Biochemist: An exposed strand edge offers backbone hydrogen bonds, but here it lies among charged side chains and small hydrophobic patches. How does a minibinder satisfy all three on this glycosyltransferase family 25 protein from Kaistia?

The target: MRSVVISLARMEERRTQIADQFGAQGLDFDFLDAFDARQDAHIPVSRYDEAASLARYGAPLKPAEIACYASHYAAWQLCRESGEPLAIFEDDVVLHRGFAEVLQLAASRIERHRLIRLFGKHARKTRDLEQLTSGYRLVRFLHGPIGTQCYCLSPDGAAALLAHADRWSEPVDHYLDRFWLHGLASKAILPYRLEEMDRAKIEGAIGERRQRRRGKAKFRREWTRQTDLAARWLYNLRHWPR

The starting binder: MTAEFTLLRYDADDRFLDRRTVSLPAQPPAPPYRYIPHFPFDGDKYILSPRRSSGRGSNYARASVLVALAREALRRR

Structure prediction before any mutation:
Amino acid sequence: MRSVVISLARMEERRTQIADQFGAQGLDFDFLDAFDARQDAHIPVSRYDEAASLARYGAPLKPAEIACYASHYAAWQLCRESGEPLAIFEDDVVLHRGFAEVLQLAASRIERHRLIRLFGKHARKTRDLEQLTSGYRLVRFLHGPIGTQCYCLSPDGAAALLAHADRWSEPVDHYLDRFWLHGLASKAILPYRLEEMDRAKIEGAIGERRQRRRGKAKFRREWTRQTDLAARWLYNLRHWPR
Amino acid sequence: MTAEFTLLRYDADDRFLDRRTVSLPAQPPAPPYRYIPHFPFDGDKYILSPRRSSGRGSNYARASVLVALAREALRRR
């Protein structure tokens, strides 16, 4: 399975650090150039819908969030059109011992499962789908774990994501978690052998700063939240016990 | 020597237009990793990916060099 690391071309030290980690694991990869919000004029900004972002997410996206979305969108385009599965990484990860085995377990299963996460920020309720070697488990999340630091995608999975990503109304990690929309169940291999380098607190601080929204925006976000809860519950009911 | 790349083309609305193989001048050995740049050309967006079968010496470490070579190839008739 081909590995691609989303990385800004100007971040040479970060590129060296992540390349050394892949080398230490005996893993090959390609750098997929990230969109730079400050420099790239060909970011598909016409896909960003600020009004829809206010309604769904409760805030406009930052330029860096739009660029991040564009970078993952390009990874999905590459996956679909190349006709081969991809392991997609951000450049702010730490690979732990055993990661190469986890990646191989995902590679042998990705055509069937279409989306397999190798990292998630939140502990969420799961259902076991398959016991794997070395005590690993393939699971399905009942609620998306947030985070796009590492996930595997089949070409069919990429097509499903692209089919519902014409208009960007939320951060890309929130979009990835909307499996009732795009139809890709949120699957993962546990325990994780990859962690986020920054260990930064969840970006909920942005949402908290926006919690004081007034009027129509607050009402529309709560309506969206309630419809999302219902749709997620219905999806999980329809796909029981998977 | 040349190396083969897959060139994916998208319009301004990110609709897929075509896929083609392009041969670009082989570059000196680079850091152990390959680059997949994206760039605009004549109103379209391009993604340039090394071909899976193109071998170890087919890539170049610097994305800007690959973009320059790909743009020159696109200008030729």

Structural biologist: Its third strand pairs with the target's F31 and D33, while neighbouring strands and loops cover the helix bearing the target's Q77, L78 and E81. All structures and effects here are model predictions, plausible but unverified.

Biochemist: Does Y33D gain or lose affinity against the starting binder, our baseline?

Structural biologist: It is predicted to lose a great deal. The binder's Y33, in a loop, rests on the target's A19, F29 and F31. Aspartate puts a charge against that hydrophobic patch, which probably explains why no reliable pose emerges.

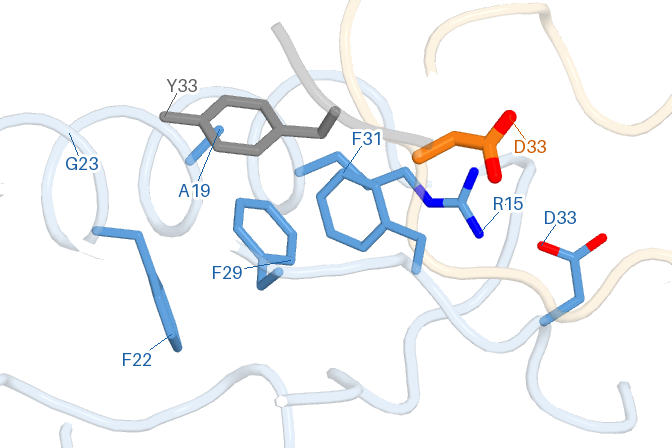
Y33D near the target's A19, F29 and F31, with the old side chain gray, the new one orange and target residues blue. Each close-up shows one of several predicted models, with close polar atoms joined by dashes; the discussion ignores those that don't recur across predictions.

Biochemist: Is the binder improved by H38L?

Structural biologist: It appears not; predicted binding worsens. On the third strand, histidine lies against the target's D33 and F35 and hydrogen-bonds to H42 and the D33 backbone. Leucine's side chain can make neither bond, and its pose is uncertain.

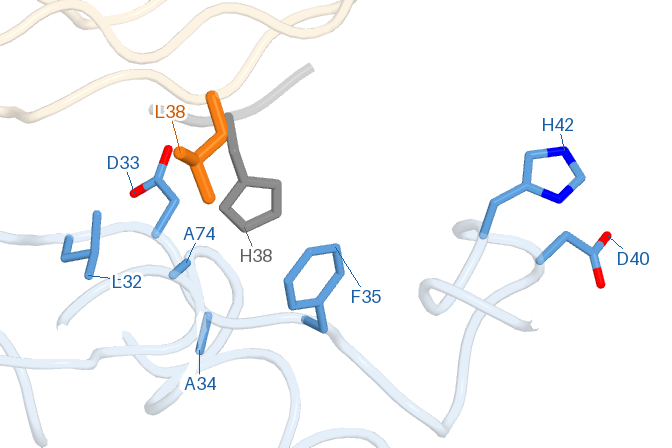
H38L beside the target's D33, F35 and H42.

Biochemist: How does the Y10F variant bind?

Structural biologist: Much more tightly, the model says, so it becomes the baseline. This first-strand ring touched the target's Q77 and now meets E81 too, although the binder's Y33 loses the target's F29 and its K45 loses a hydrogen bond to Q77. Without the hydroxyl, the ring may settle better against the helix.

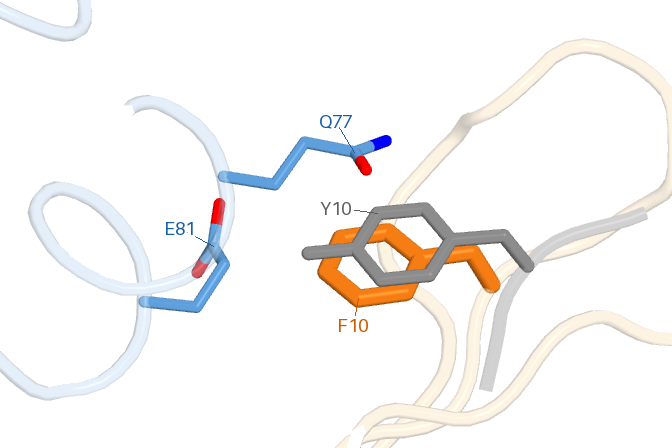
Y10F beside the target's Q77 and E81.

Biochemist: How would R34K change the interaction?

Structural biologist: It would be expected to weaken it. Lysine keeps this third-strand position's salt bridges to the target's D28 and D30 and its backbone pairing with F31, but drops a hydrogen bond to the F29 backbone. The binder's D14 also loses its bond to the target's Q77, while Y33 regains the target's F29. Arginine's broader array of donors may suit this acidic spot better.

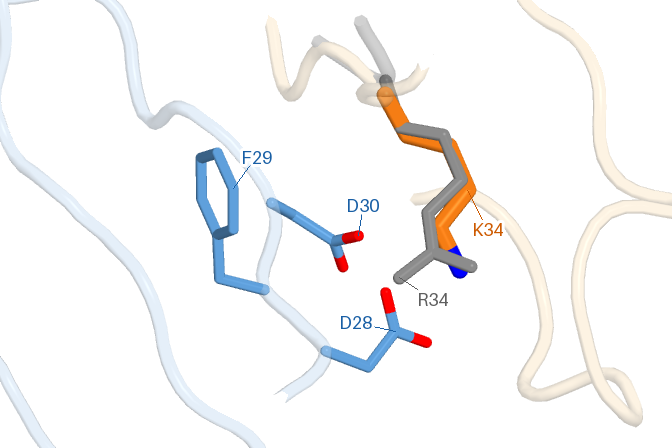
R34K with the target's D28, F29 and D30.

Biochemist: Would P37V bind less well than the baseline?

Structural biologist: No, it is predicted to bind better, and it is carried forward. Either residue only grazes the target's D33. Nearby, the binder's I36 trades side-chain contact with the target's F31 for V4, and H38 loses some packing on the target's D33. These shifts explain little; perhaps valine simply suits the pairing strand better than proline.

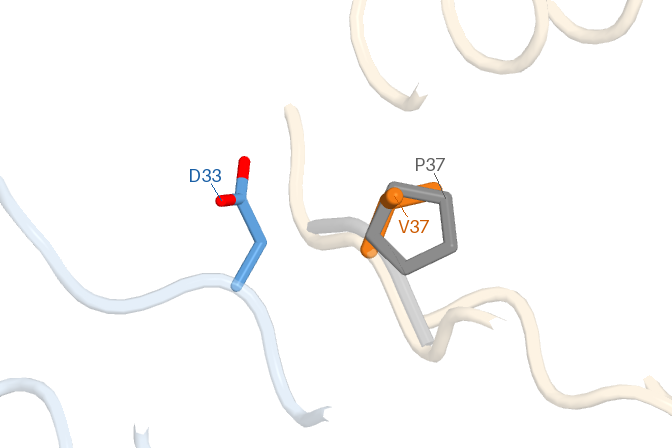
P37V next to the target's D33.

Biochemist: Does F10Y gain or lose affinity on this new baseline?

Structural biologist: It loses heavily in the prediction. Phenylalanine sat against the target's Q77 and E81; with the hydroxyl restored, there is no dependable pose. That agrees with the earlier preference for phenylalanine.

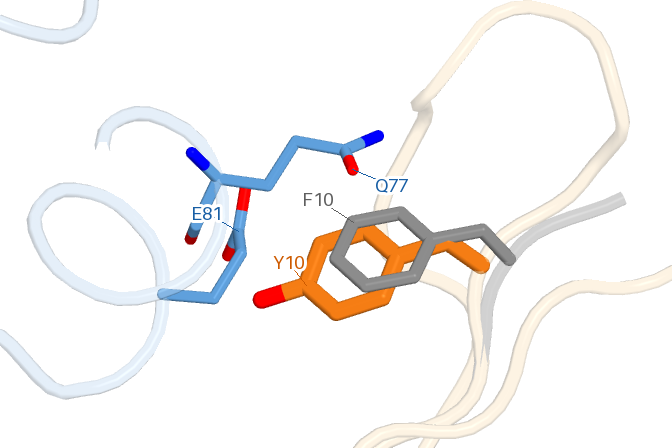
F10Y near the target's Q77 and E81.

Biochemist: Is the binder improved by H38K?

Structural biologist: Apparently not; modelled binding is far worse. Histidine bonds to the target's D33 backbone and leans on F35, whereas lysine yields no trustworthy pose. A flexible donor seems a poor substitute for a compact ring.

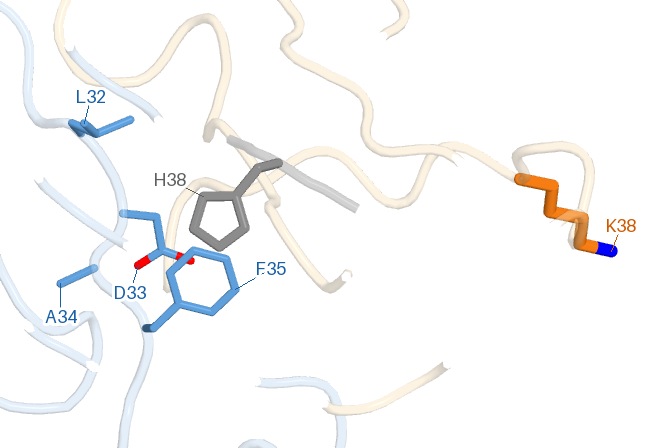
H38K near the target's D33 and F35.

Biochemist: How does I47V bind compared with the baseline?

Structural biologist: More weakly, by prediction. From the fourth strand, isoleucine reaches the target's A74, while valine merely brushes L78. The binder's Y35 also leaves the target's R15, and R34 approaches the like-charged target R2. One carbon fewer probably leaves the helix less well covered.

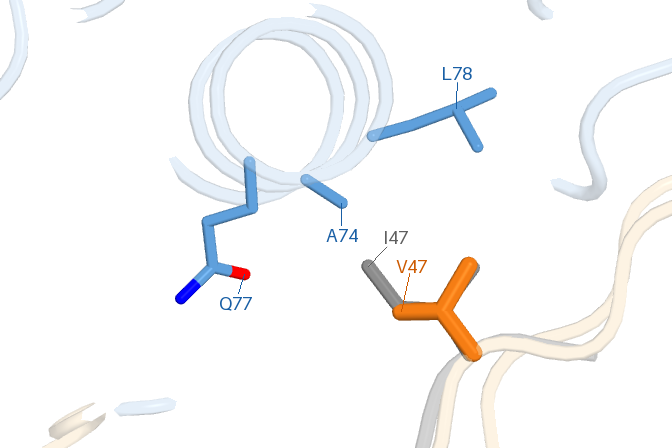
I47V facing the target's A74, Q77 and L78.

Biochemist: What would I36M do to the interaction?

Structural biologist: It would likely weaken it. Both side chains, on the third strand, touch the target's R2, V4, D30, L32 and L78, and backbone pairing with F31 and D33 persists. The contacts don't explain the loss, though methionine's flexibility could be a cost.

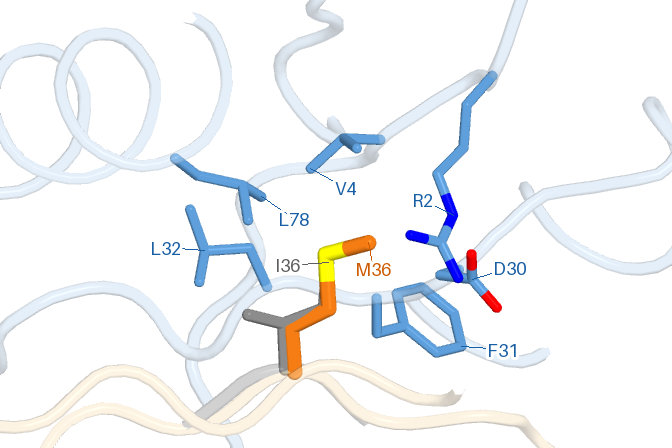
I36M among the target's R2, V4, D30, L32 and L78.

Biochemist: Would F16D bind less well?

Structural biologist: Yes, far less well in the model. This loop phenylalanine lies against the target's E81; aspartate finds no stable partner, and the binder shifts position. Its D13 loses a backbone bond to the target's R47, and D14 stops packing against R47 and Y73. Losing the ring and bringing an acid near a glutamate could both contribute.

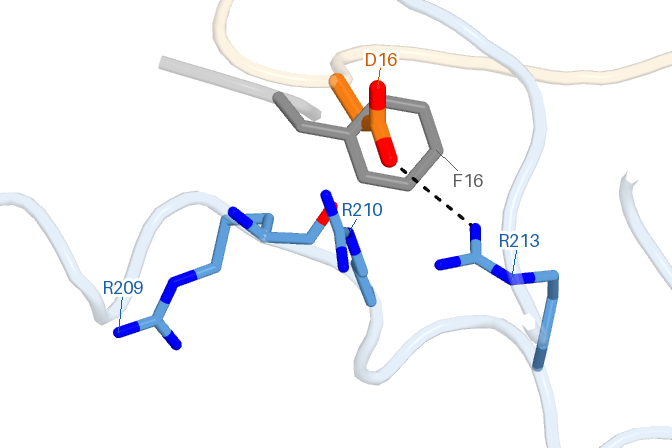
F16D, with the old binder laid onto the new pose, near the target's R209, R210 and R213.

Biochemist: Does F10H gain or lose affinity?

Structural biologist: Neither; predicted affinity is about conserved, and the baseline stays. Histidine touches the target's Q77 and E81 more lightly, while the binder's R34 gains a bond to the target's F29 backbone. Since a polar ring is tolerated, tyrosine's difficulty may be its extra length.

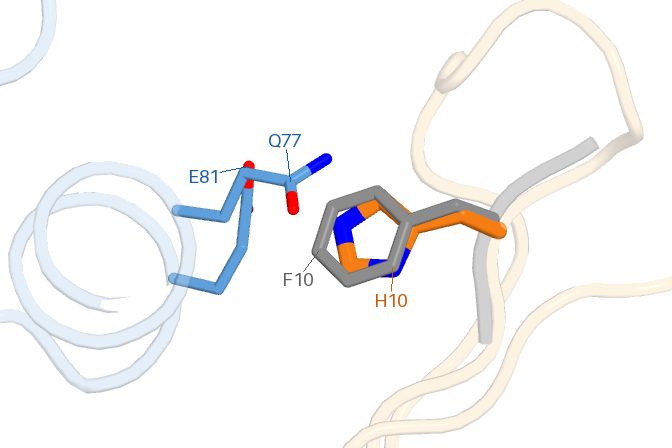
F10H beside the target's Q77 and E81.

Biochemist: Is R34V an improvement?

Structural biologist: It appears not; computed binding worsens sharply. Arginine lies along the target's D30 and forms a salt bridge with it. Valine offers neither reach nor charge, and no convincing pose remains. Lysine's milder loss suggests that charge supplies part of what is needed.

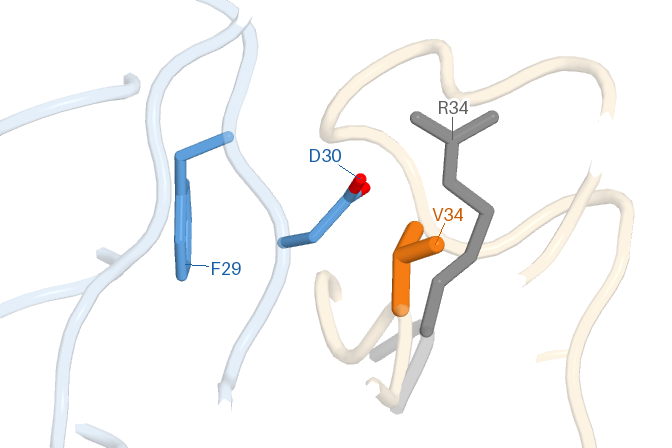
R34V near the target's F29 and D30.

Biochemist: How does the I36L variant bind?

Structural biologist: Far more weakly than the baseline, according to the prediction. Isoleucine nestles among the target's V4, L32 and L78, but its isomer cannot be placed with confidence. Taken with methionine, this suggests that branching next to the backbone matters, for fit or for holding the strand extended.

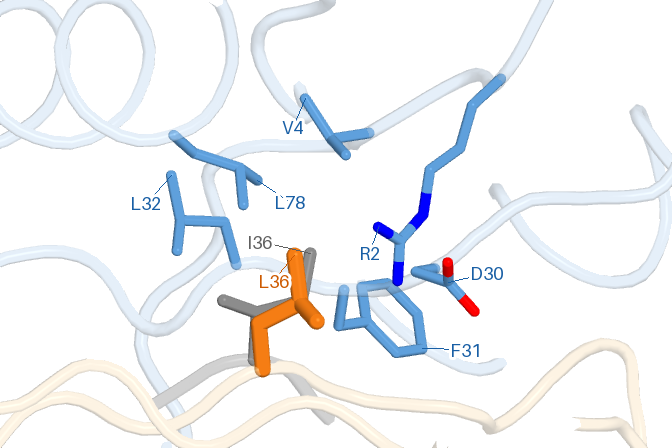
I36L among the target's V4, L32 and L78.

Biochemist: How would H38R change the interaction?

Structural biologist: It should weaken it greatly, going by the model. Histidine's contacts with the target's D33 backbone and F35 give way to an unreliable pose. Leucine, lysine and arginine all fall short, so the site probably wants a small ring that also hydrogen-bonds.

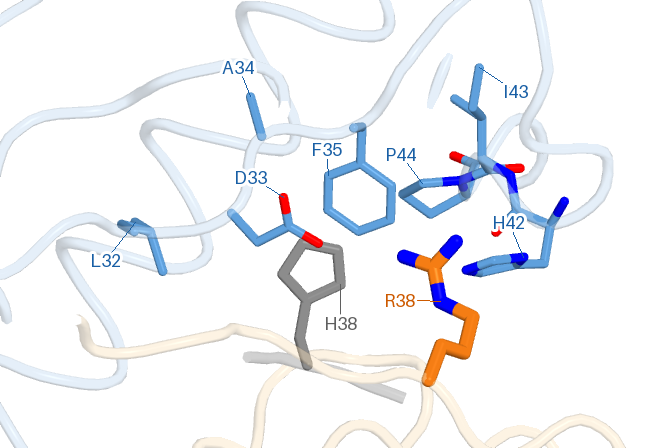
H38R near the target's D33, F35 and H42.

Biochemist: Would K45R/S49A bind less well?

Structural biologist: No, it is expected to bind better, and it becomes the baseline. Both mutations lie on the fourth strand. Lysine had no lasting contact, and arginine just brushes the target's P44. Alanine gives up serine's hydrogen bond to the target's R2, lightly touching R2 and L78. The binder's I47 gains the target's L78, while Y35 loses the target's R15. Closer hydrophobic packing may help, but neither mutation can be credited alone.

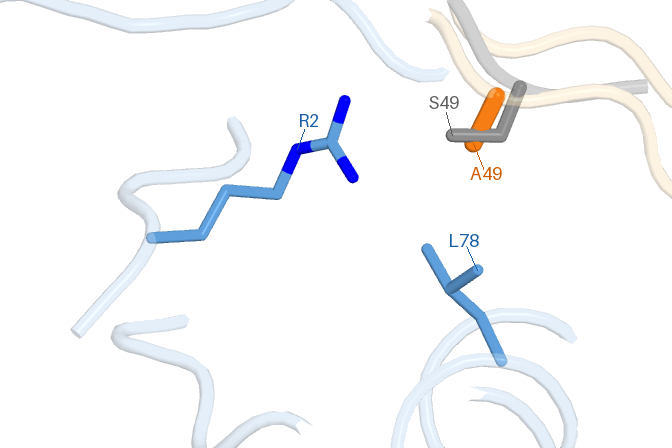
S49A, from the K45R/S49A design, beside the target's R2 and L78.

Biochemist: Does Y35R gain or lose affinity?

Structural biologist: Neither, as modelled, so tyrosine stays. This third-strand position trades packing on the target's F31 for a salt bridge to D33, but sits near the positive R15. The binder's Y33 and I47 also lose the target's A19 and L78, respectively. Gains and costs seem to cancel.

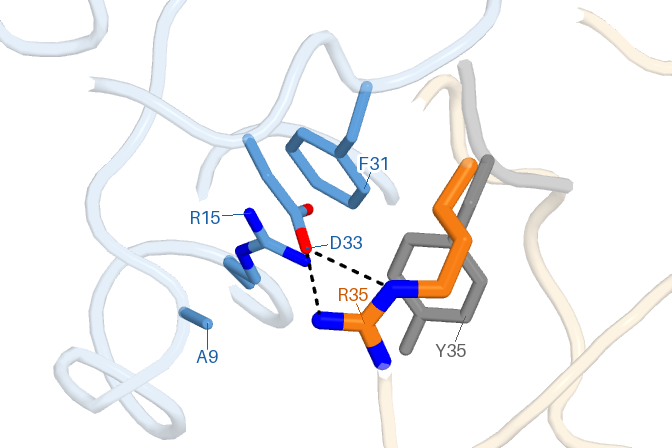
Y35R among the target's R15, F31 and D33.

Biochemist: Is the binder improved by Y33L?

Structural biologist: It seems not; predicted binding worsens. Tyrosine covers the target's A19 and F31, while leucine holds no consistent contact. The loss is smaller than aspartate's was, suggesting that hydrophobicity helps but a broad ring serves better.

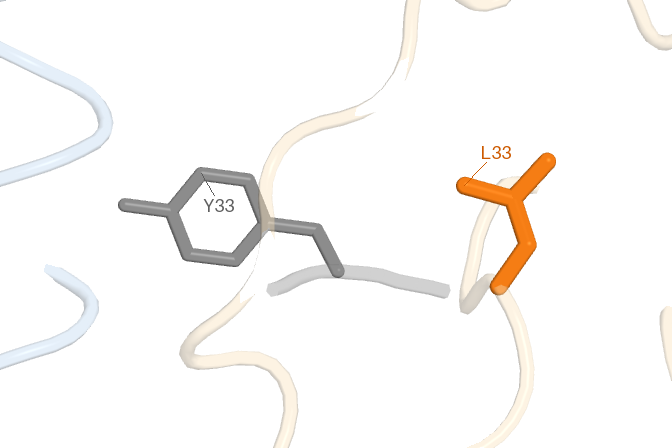
Y33L, with the old binder laid onto the new pose and no target residue close enough to draw.

Biochemist: Which design comes out best overall?

Structural biologist: Y10F/P37V/K45R/S49A, which has a confidently modelled interface and is predicted to bind far better than the start.

Its sequence: MTAEFTLLRFDADDRFLDRRTVSLPAQPPAPPYRYIVHFPFDGDRYILAPRRSSGRGSNYARASVLVALAREALRRR

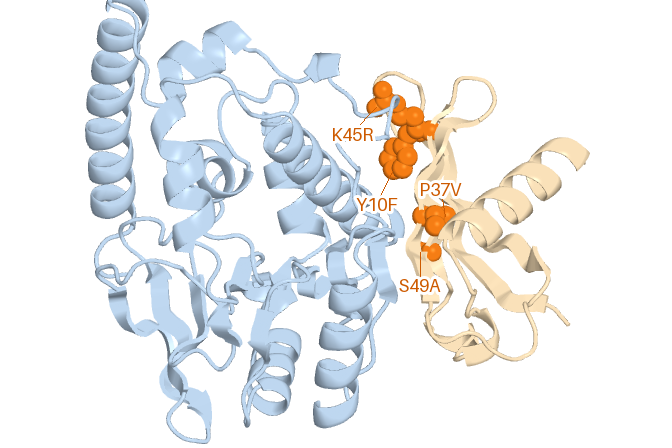
The final complex, with the target pale blue, the binder pale orange and the mutated side chains as orange spheres.

Biochemist: So what does this target want from a binder?

Structural biologist: The predictions favor a strand paired with the target's F31 and D33, with closely matched side chains. On the binder, that means isoleucine at 36 against the target's V4, L32 and L78, arginine at 34 for its D28 and D30, and histidine at 38 by its F35 and H42. An aromatic ring at 33 covers the target's A19 and F31, and valine beats proline at 37.

Along the target's helix, they favor phenylalanine or histidine at binder position 10, phenylalanine at 16, isoleucine at 47, and R45 with A49 as a pair. Position 35 accepts tyrosine or arginine. They disfavor acids at 16 and 33, tyrosine at 10, shorter side chains at 34 and 47, long cations or leucine at 38, and even conservative replacements at 36.